# Designing an antibody Fv against bacterial aminoacrylate peracid reductase

The binder covers a surface of aminoacrylate peracid reductase formed by a helix, the strands and loop near the N-terminus, and a neighboring loop rich in charged residues.

Target sequence: MERLNKSHRMSQIVMHGDTIYLAGQVCKDDTQDMKGQTQSVLDKIDAHLESVGSNKSKLLMVQIFVSDMSLVGQMNEVWDAWVDQNDPPARACVQAPFARPELLVEMVATAAI

Starting Fv: VH: EVQLVQSGAEVKKPGSSVKVSCKASGGYIRVLVISWVRQAPGQGLEWMGVIHATKGTTNYAQKFQGRVTITADESTSTAYMELSSLRSEDTAVYYCARTFTPFAPLPSWGQGTLVTVSS VL: NFMLTQPHSVSESPGKTVTISCTRSSGSIRGSYVQWYQQRPGSAPTTVIYEDRTRPSGVPDRFSGSIDSSSNSASLTISGLKTEDEADYYCQSYDSSTGNLVFGGGTKLTVL

Computed backbone of the complex, before any changes:
Amino acid sequence: MERLNKSHRMSQIVMHGDTIYLAGQVCKDDTQDMKGQTQSVLDKIDAHLESVGSNKSKLLMVQIFVSDMSLVGQMNEVWDAWVDQNDPPARACVQAPFARPELLVEMVATAAI
Amino acid sequence: EVQLVQSGAEVKKPGSSVKVSCKASGGYIRVLVISWVRQAPGQGLEWMGVIHATKGTTNYAQKFQGRVTITADESTSTAYMELSSLRSEDTAVYYCARTFTPFAPLPSWGQGTLVTVSS
Amino acid sequence: NFMLTQPHSVSESPGKTVTISCTRSSGSIRGSYVQWYQQRPGSAPTTVIYEDRTRPSGVPDRFSGSIDSSSNSASLTISGLKTEDEADYYCQSYDSSTGNLVFGGGTKLTVL
Repeated sequence: MERLNKSHRMSQIVMHGDTIYLAGQVCKDDTQDMKGQTQSVLDKIDAHLESVGSNKSKLLMVQIFVSDMSLVGQMNEVWDAWVDQNDPPARACVQAPFARPELLVEMVATAAI
Repeated sequence: EVQLVQSGAEVKKPGSSVKVSCKASGGYIRVLVISWVRQAPGQGLEWMGVIHATKGTTNYAQKFQGRVTITADESTSTAYMELSSLRSEDTAVYYCARTFTPFAPLPSWGQGTLVTVSS
Repeated sequence: NFMLTQPHSVSESPGKTVTISCTRSSGSIRGSYVQWYQQRPGSAPTTVIYEDRTRPSGVPDRFSGSIDSSSNSASLTISGLKTEDEADYYCQSYDSSTGNLVFGGGTKLTVL
């Protein structure tokens, strides 16, 4: 089992067997609108998967949290342009409040190696 | 956590070249991205370039373009930095450091290799 | 291309709090994560903050990081200063347009 980018509270990446677990990803710039925040989250997922030799075609499950369901269409527009059309992951999208009110979206991803 | 062990100190004459090695071991090393950073005596940290060993791609700081060559040998998990046409101002400690992503820190650093350029 | 500017030196007494700034010259400080490294004399740098405000395991909670959009800067704050905190501190960010890492000039912290 490998744990990467550890802090006292958590790891950014946990690898067990052939499965990669990413910590929940939020945007870098929380002043952006839903499309900007979504793009930032997806770029971070790509970067984390690449860092361990995986990629988005190997995503298994993505749990999406949004702060406002009226913004889901904007999130989906960016997601649909990004996702591997041949090998899309399982997905769920639900509303949830975040610790910082500026955050509009968070994604929790698992992937195969 | 990954360990980075560098080759030993070197004394070089002006006009020559130096090649410093950086061997990675332990931790997760299946994907290896190595940056090289130098520090002249009493000075700050200066990024020289990076190699993504798996992709075989490099990116060099403009200041070193044409003089630096960064390579890797995946079979030994070793990166190399070669600096040519050495001058006295190239006297520095040369560090290798591991990175994971463009957004991530340099969580692991080698111990440093002192390169002294003098007559 | 952008630069990161740090004060050359800062000093403060044991038990007090110090803040080291890191100002980005162009583009938003929020455009890339900021890391902070501690370097004691004769040693390689070690990470004390990554991704703006996150502490690696083993770094004391008296180290904290923050971002100020209005001044376009990042800050490293060290509270409860101890003599072992005396070191050079570097901020670092990533320039996605060039693929380069960018380091600040470094700040010498003296604990008197």

Every complex here is a computed model, and every outcome a prediction drawn from it. Numbering runs sequentially along each chain and follows no antibody scheme. Each mutant is made from and compared with the working design, the best so far, which is initially the starting Fv.

Mutant 1. The replacement is heavy-chain Tyr28 to Trp, in CDR-H1. The tyrosine rests against target Glu2, Met15 and Val52 and hydrogen-bonds to the Val52 backbone. The mutant underperforms in silico and is dropped. No reliable bound arrangement emerges, perhaps because the indole is too bulky for this site.

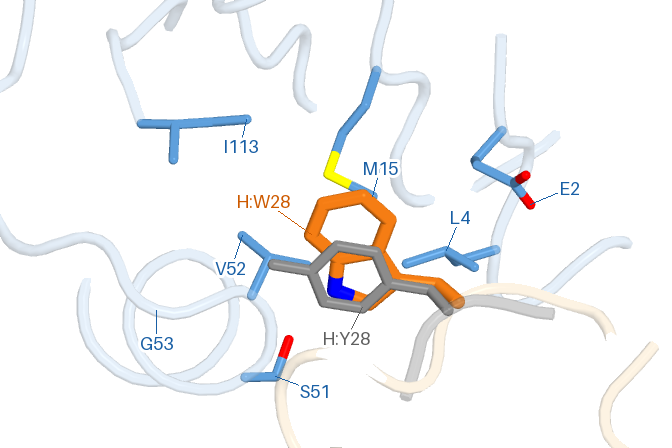
Heavy-chain Tyr28 to Trp near target Glu2, Met15 and Val52, with the old side chain gray, the new one orange and target residues blue. Throughout, dashed lines are the polar contacts of just the one model drawn; some don't hold up in repeat predictions, and the text doesn't count them.

Mutant 2. Heavy-chain Tyr28 to Leu is paired with light-chain Tyr33 to Gln, in CDR-L1. The first tyrosine occupies the site just described; the second lies against target Lys28 and Lys44, hydrogen-bonding to Lys44. The pair underperforms by a wide margin and is discarded. The binder cannot be placed with confidence. Losing two broad aromatic surfaces is a plausible cause, though their shares cannot be separated.

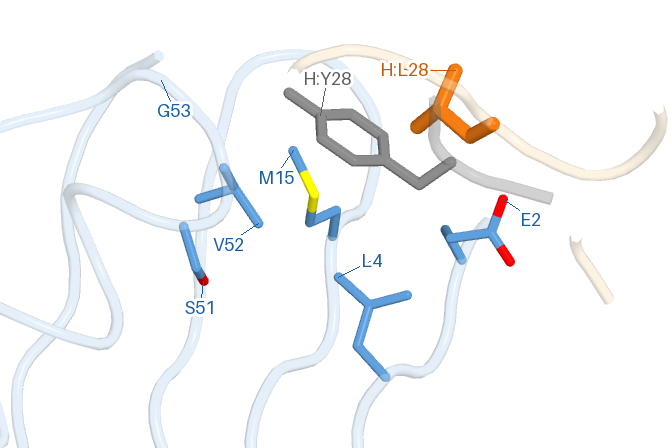
Heavy-chain Tyr28 to Leu near target Glu2, Leu4, Met15 and Val52.

Mutant 3. Heavy-chain Thr99 to Leu alters a CDR-H3 residue with no consistent target contact. It outperforms in silico and becomes the working design. Leucine makes no lasting contact either, so direct interactions do not explain the gain; it may help shape the loop.

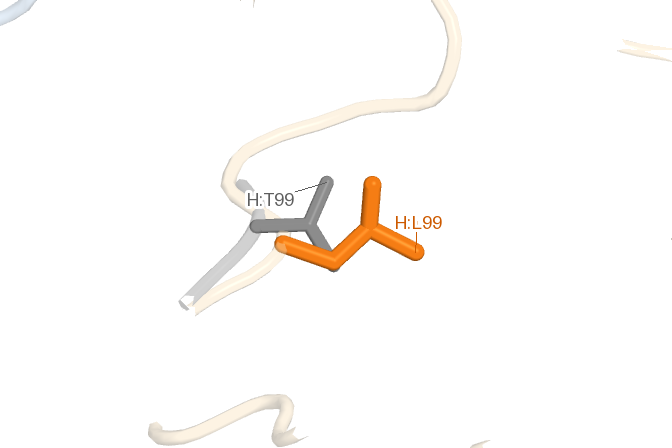
Heavy-chain Thr99 to Leu, with no target residue close enough to draw.

Mutant 4. Heavy-chain Phe103 to Lys, in CDR-H3, comes with light-chain Tyr50 to Asn, in the framework. The phenylalanine contacts target Lys28, Lys44 and Ala47, while the tyrosine leans on target Asn5 and hydrogen-bonds to its backbone. This mutant underperforms, and neither replacement is kept. Light-chain Asn50 hydrogen-bonds to target Asn5 and heavy-chain Thr101 reaches target Ser51, but the new lysine finds no stable partner. Repulsion from the target lysines and lost aromatic packing may both contribute.

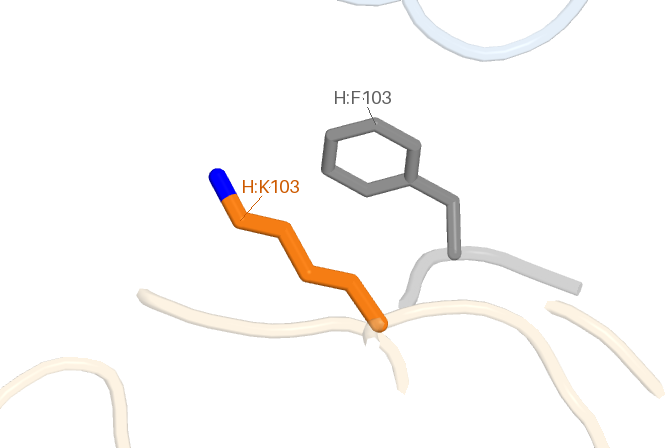
Heavy-chain Phe103 to Lys, with the old binder overlaid on the new pose and no target residue near enough to draw.

Mutant 5. Heavy-chain Tyr28 to Phe removes the hydroxyl from a ring that now touches target Leu4 as well as Glu2, Met15 and Val52. Predicted performance is about level, so tyrosine stays. Phenylalanine preserves the packing without the hydrogen bond to Val52, suggesting that the ring matters more than the bond.

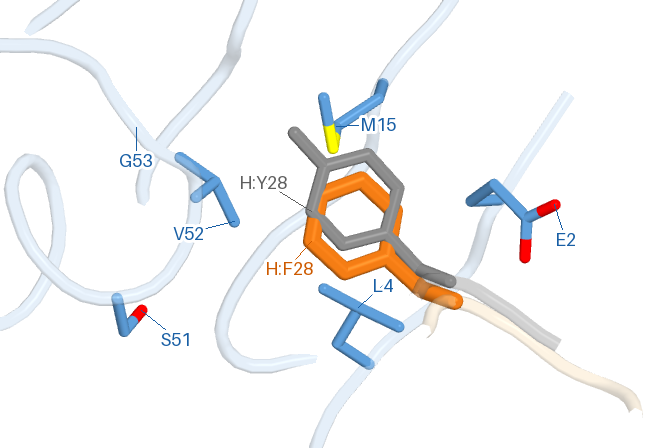
Heavy-chain Tyr28 to Phe near target Glu2, Leu4, Met15 and Val52.

Mutant 6. CDR-H3 receives heavy-chain Thr101 to Leu and Pro105 to Gln. The threonine sits against target Ala47, and the proline only grazes target Asn5. Together the replacements outperform the working design in silico, and both are carried forward. Leucine meets target Glu50, and glutamine hydrogen-bonds to Asn5. Heavy-chain Pro102 gains target His48, while heavy-chain Phe103 leaves target Lys44 and Ala47 for Gln12. The loop seems to settle into a better fit, though neither replacement can claim the credit alone.

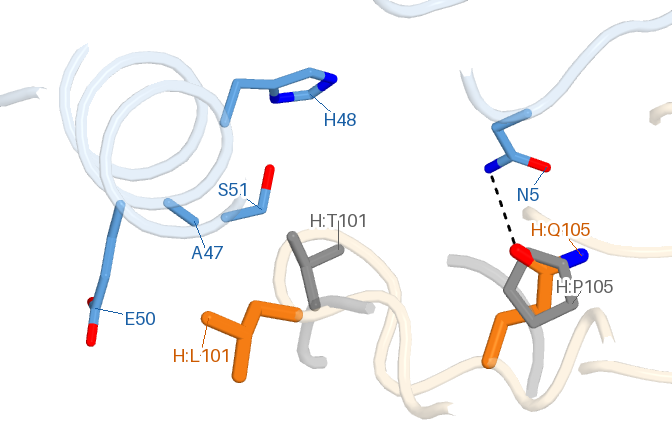
Heavy-chain Thr101 to Leu and Pro105 to Gln near target Asn5, Ala47, His48 and Glu50.

Mutant 7. Heavy-chain Gly27 to Arg and Val31 to Ile both fall in CDR-H1, where the glycine brushes target Glu2 and the valine lies against target Ser51 and Val52. The combination underperforms and is set aside. Neither new side chain holds a contact. Heavy-chain Tyr28 loses its packing and hydrogen bond with target Val52, although heavy-chain Leu32 now touches that residue. The added bulk may displace the loop.

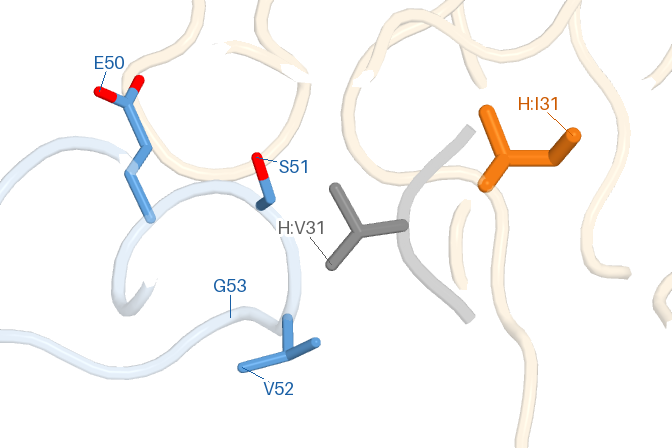
Heavy-chain Val31 to Ile near target Glu50, Ser51 and Val52.

Mutant 8. Heavy-chain Tyr28 to Phe recurs, now alongside the altered CDR-H3, with the tyrosine making the same contacts as before mutant 5. The result is roughly a tie, leaving the working design unchanged. Again the packing survives without the hydrogen bond, so the hydroxyl appears dispensable in both settings.

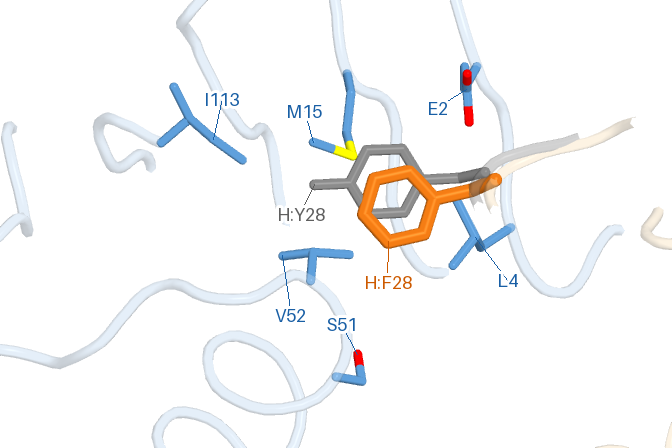
Heavy-chain Tyr28 to Phe near target Leu4, Met15, Val52 and Ile113.

Mutant 9. Light-chain Ser57 to Asn changes a CDR-L2 residue whose backbone hydrogen-bonds to that of target Lys6. The mutant performs about equally and is not adopted. Asparagine keeps the bond and adds contact with target Ser7. A bond between backbones needs no particular side chain, which probably explains the tolerance.

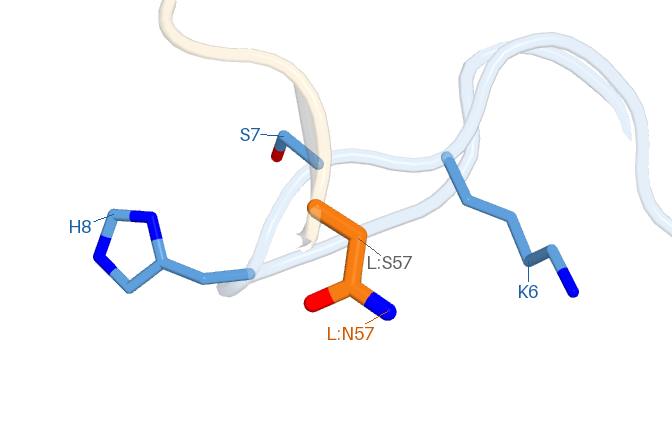
Light-chain Ser57 to Asn near target Lys6, Ser7 and His8.

Mutant 10. Heavy-chain Gln105 to Leu replaces the amide that hydrogen-bonds to target Asn5. Little changes in silico, and glutamine remains. Leucine only skims Asn5; heavy-chain Phe100 gains target Ser51, and light-chain Tyr50 loses its packing against Asn5. The gain in mutant 6 may therefore owe more to heavy-chain Leu101, or to removing the proline, than to this hydrogen bond.

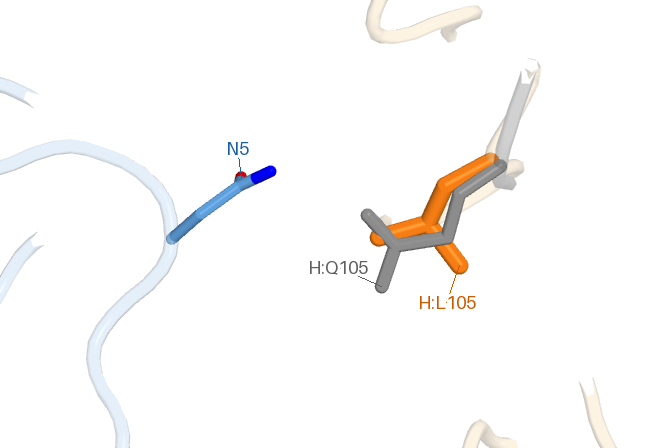
Heavy-chain Gln105 to Leu beside target Asn5.

Mutant 11. Heavy-chain Val31 to Ala accompanies heavy-chain Pro102 to Ala. The valine covers target Ser51 and Val52, and the proline covers target Ala47 and His48. This mutant roughly matches the working design, which stands. The alanines retain Val52 and His48 respectively, and heavy-chain Phe100 also reaches His48. Small nonpolar side chains seem sufficient against this part of the helix.

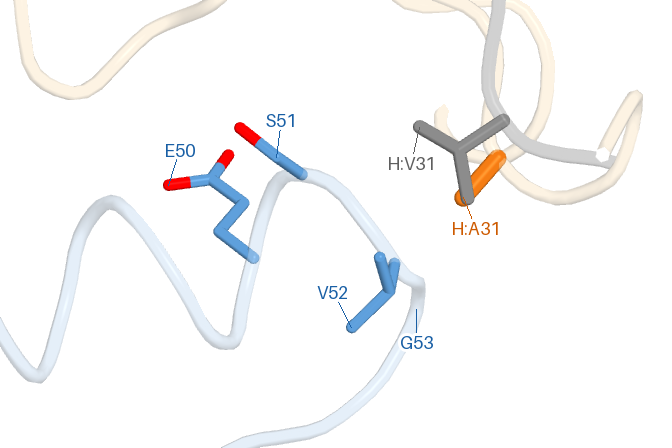
Heavy-chain Val31 to Ala near target Ser51, Val52 and Gly53.

Mutant 12. Heavy-chain Pro102 to Ser puts a hydroxyl where the proline ring meets target Ala47 and His48. In silico it underperforms, so proline is retained. Yet serine hydrogen-bonds to target His48 and Ser51, while light-chain Asp52 gains a salt bridge to target Lys28 and light-chain Arg30 loses one to target Asp30. The new bonds may not repay the cost of stripping water from a polar group, a cost alanine would avoid.

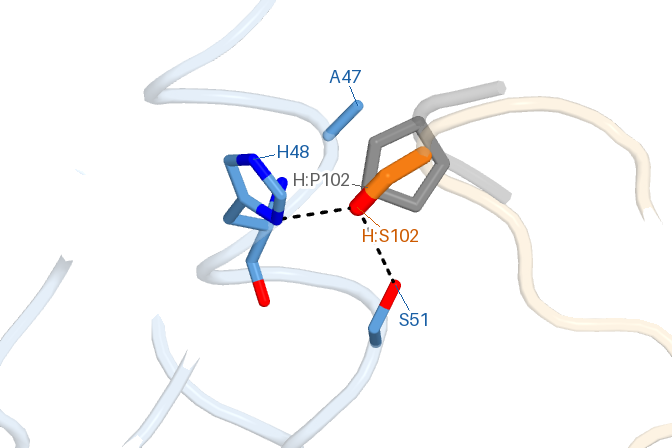
Heavy-chain Pro102 to Ser near target Ala47, His48 and Ser51.

Mutant 13. Heavy-chain Pro107 to Asp lies near the end of CDR-H3, where the proline has no regular target partner. The mutant outperforms in silico and takes over as the working design. Aspartate makes only glancing contact with target Asn5, but light-chain Tyr50 gains a hydrogen bond to that residue. The benefit may be indirect, through an adjustment at the base of the loop.

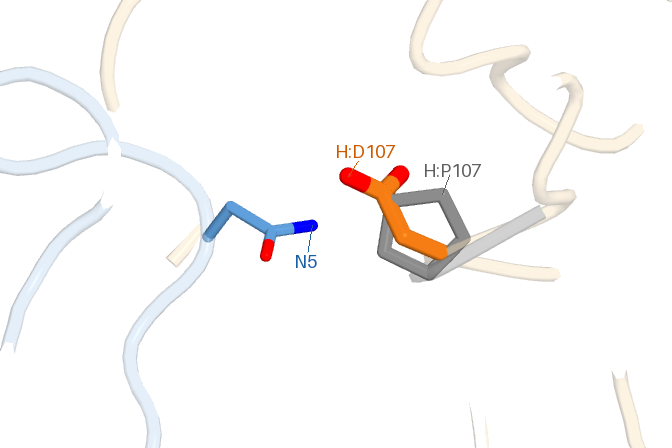
Heavy-chain Pro107 to Asp beside target Asn5.

Mutant 14. Heavy-chain Ile29 to Thr affects a CDR-H1 residue without sustained target contact. The prediction is essentially unchanged, and isoleucine stays. Threonine does not engage the target either, which may be why it is tolerated. Elsewhere, light-chain Ser57 trades packing against target Lys6 and Ser7 for a hydrogen bond to the Ser7 backbone.

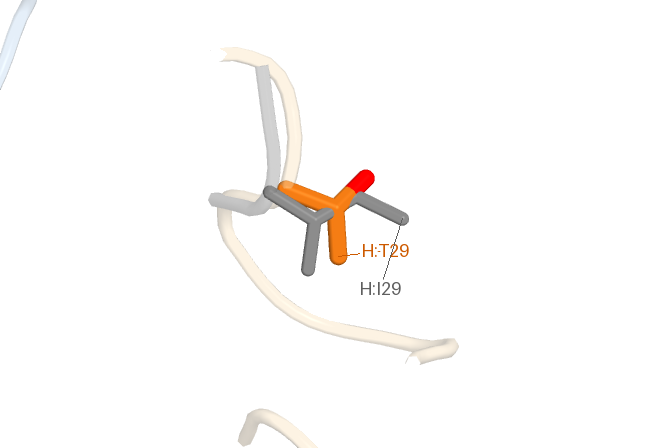
Heavy-chain Ile29 to Thr, with no target residue within drawing range.

Mutant 15. Heavy-chain Tyr28 to Ser is combined with heavy-chain Pro102 to Leu. The tyrosine spans target Glu2, Leu4, Met15 and Val52, and the proline rests on target Ala47 and His48. The mutant underperforms severely and is rejected. Modeling gives no trustworthy complex. Loss of the ring is a likely contributor, given mutant 2, but leucine could also crowd the helix.

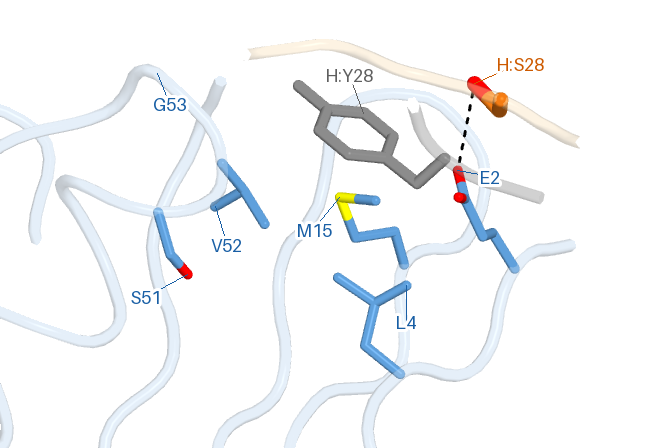
Heavy-chain Tyr28 to Ser near target Glu2, Leu4, Met15 and Val52.

Mutant 16. Heavy-chain Phe103 to Asn joins light-chain Arg55 to Phe, in CDR-L2. The old phenylalanine contacts target Gln12 and His48, while the arginine just reaches target Ser7 and His8. The pair underperforms in silico and is not kept. The new phenylalanine settles against His8, but the asparagine merely brushes target Asn5. Hydrogen bonds from heavy-chain His52 to target Glu50 and from light-chain Tyr50 to target Asn5 disappear. As in mutant 4, losing the CDR-H3 ring may be responsible, though neither mutant isolates it.

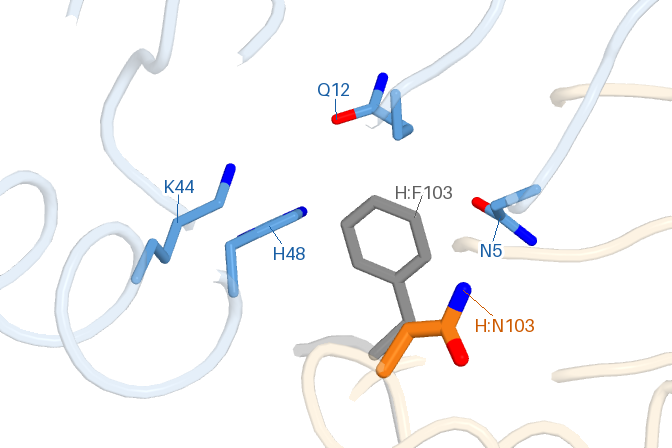
Heavy-chain Phe103 to Asn near target Asn5, Gln12, Lys44 and His48.

The best design overall is mutant 13, carrying heavy-chain Thr99 to Leu, Thr101 to Leu, Pro105 to Gln and Pro107 to Asp, all in CDR-H3. It far outperforms the starting Fv in silico, and its interface is predicted with confidence.

Final Fv: VH: EVQLVQSGAEVKKPGSSVKVSCKASGGYIRVLVISWVRQAPGQGLEWMGVIHATKGTTNYAQKFQGRVTITADESTSTAYMELSSLRSEDTAVYYCARLFLPFAQLDSWGQGTLVTVSS VL: NFMLTQPHSVSESPGKTVTISCTRSSGSIRGSYVQWYQQRPGSAPTTVIYEDRTRPSGVPDRFSGSIDSSSNSASLTISGLKTEDEADYYCQSYDSSTGNLVFGGGTKLTVL

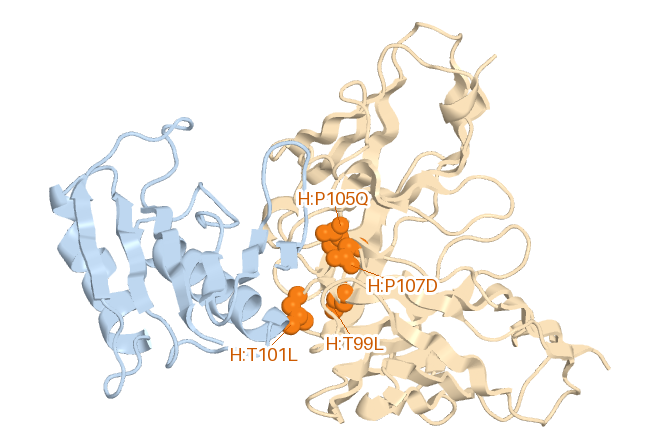
The whole final complex, with the target pale blue, the binder pale orange and side chains that differ from the start as orange spheres.

Against this target, the predictions favor tyrosine or phenylalanine at heavy-chain position 28, over target Leu4, Met15 and Val52, and small nonpolar residues at heavy-chain positions 31 and 102, against the helix. They also favor keeping heavy-chain Phe103 and light-chain Tyr33 and Tyr50, although that evidence comes only from paired replacements. In heavy-chain CDR-H3 they prefer Leu99 and Asp107, which scarcely meet the target, and Leu101 together with glutamine or leucine at 105. They argue against tryptophan at heavy-chain 28 and serine at heavy-chain 102 and, less certainly, against removing interface rings or enlarging heavy-chain residues 27 and 31 together. Overall, well-fitted rings and the seating of CDR-H3 appear to matter more to predicted binding than extra hydrogen bonds.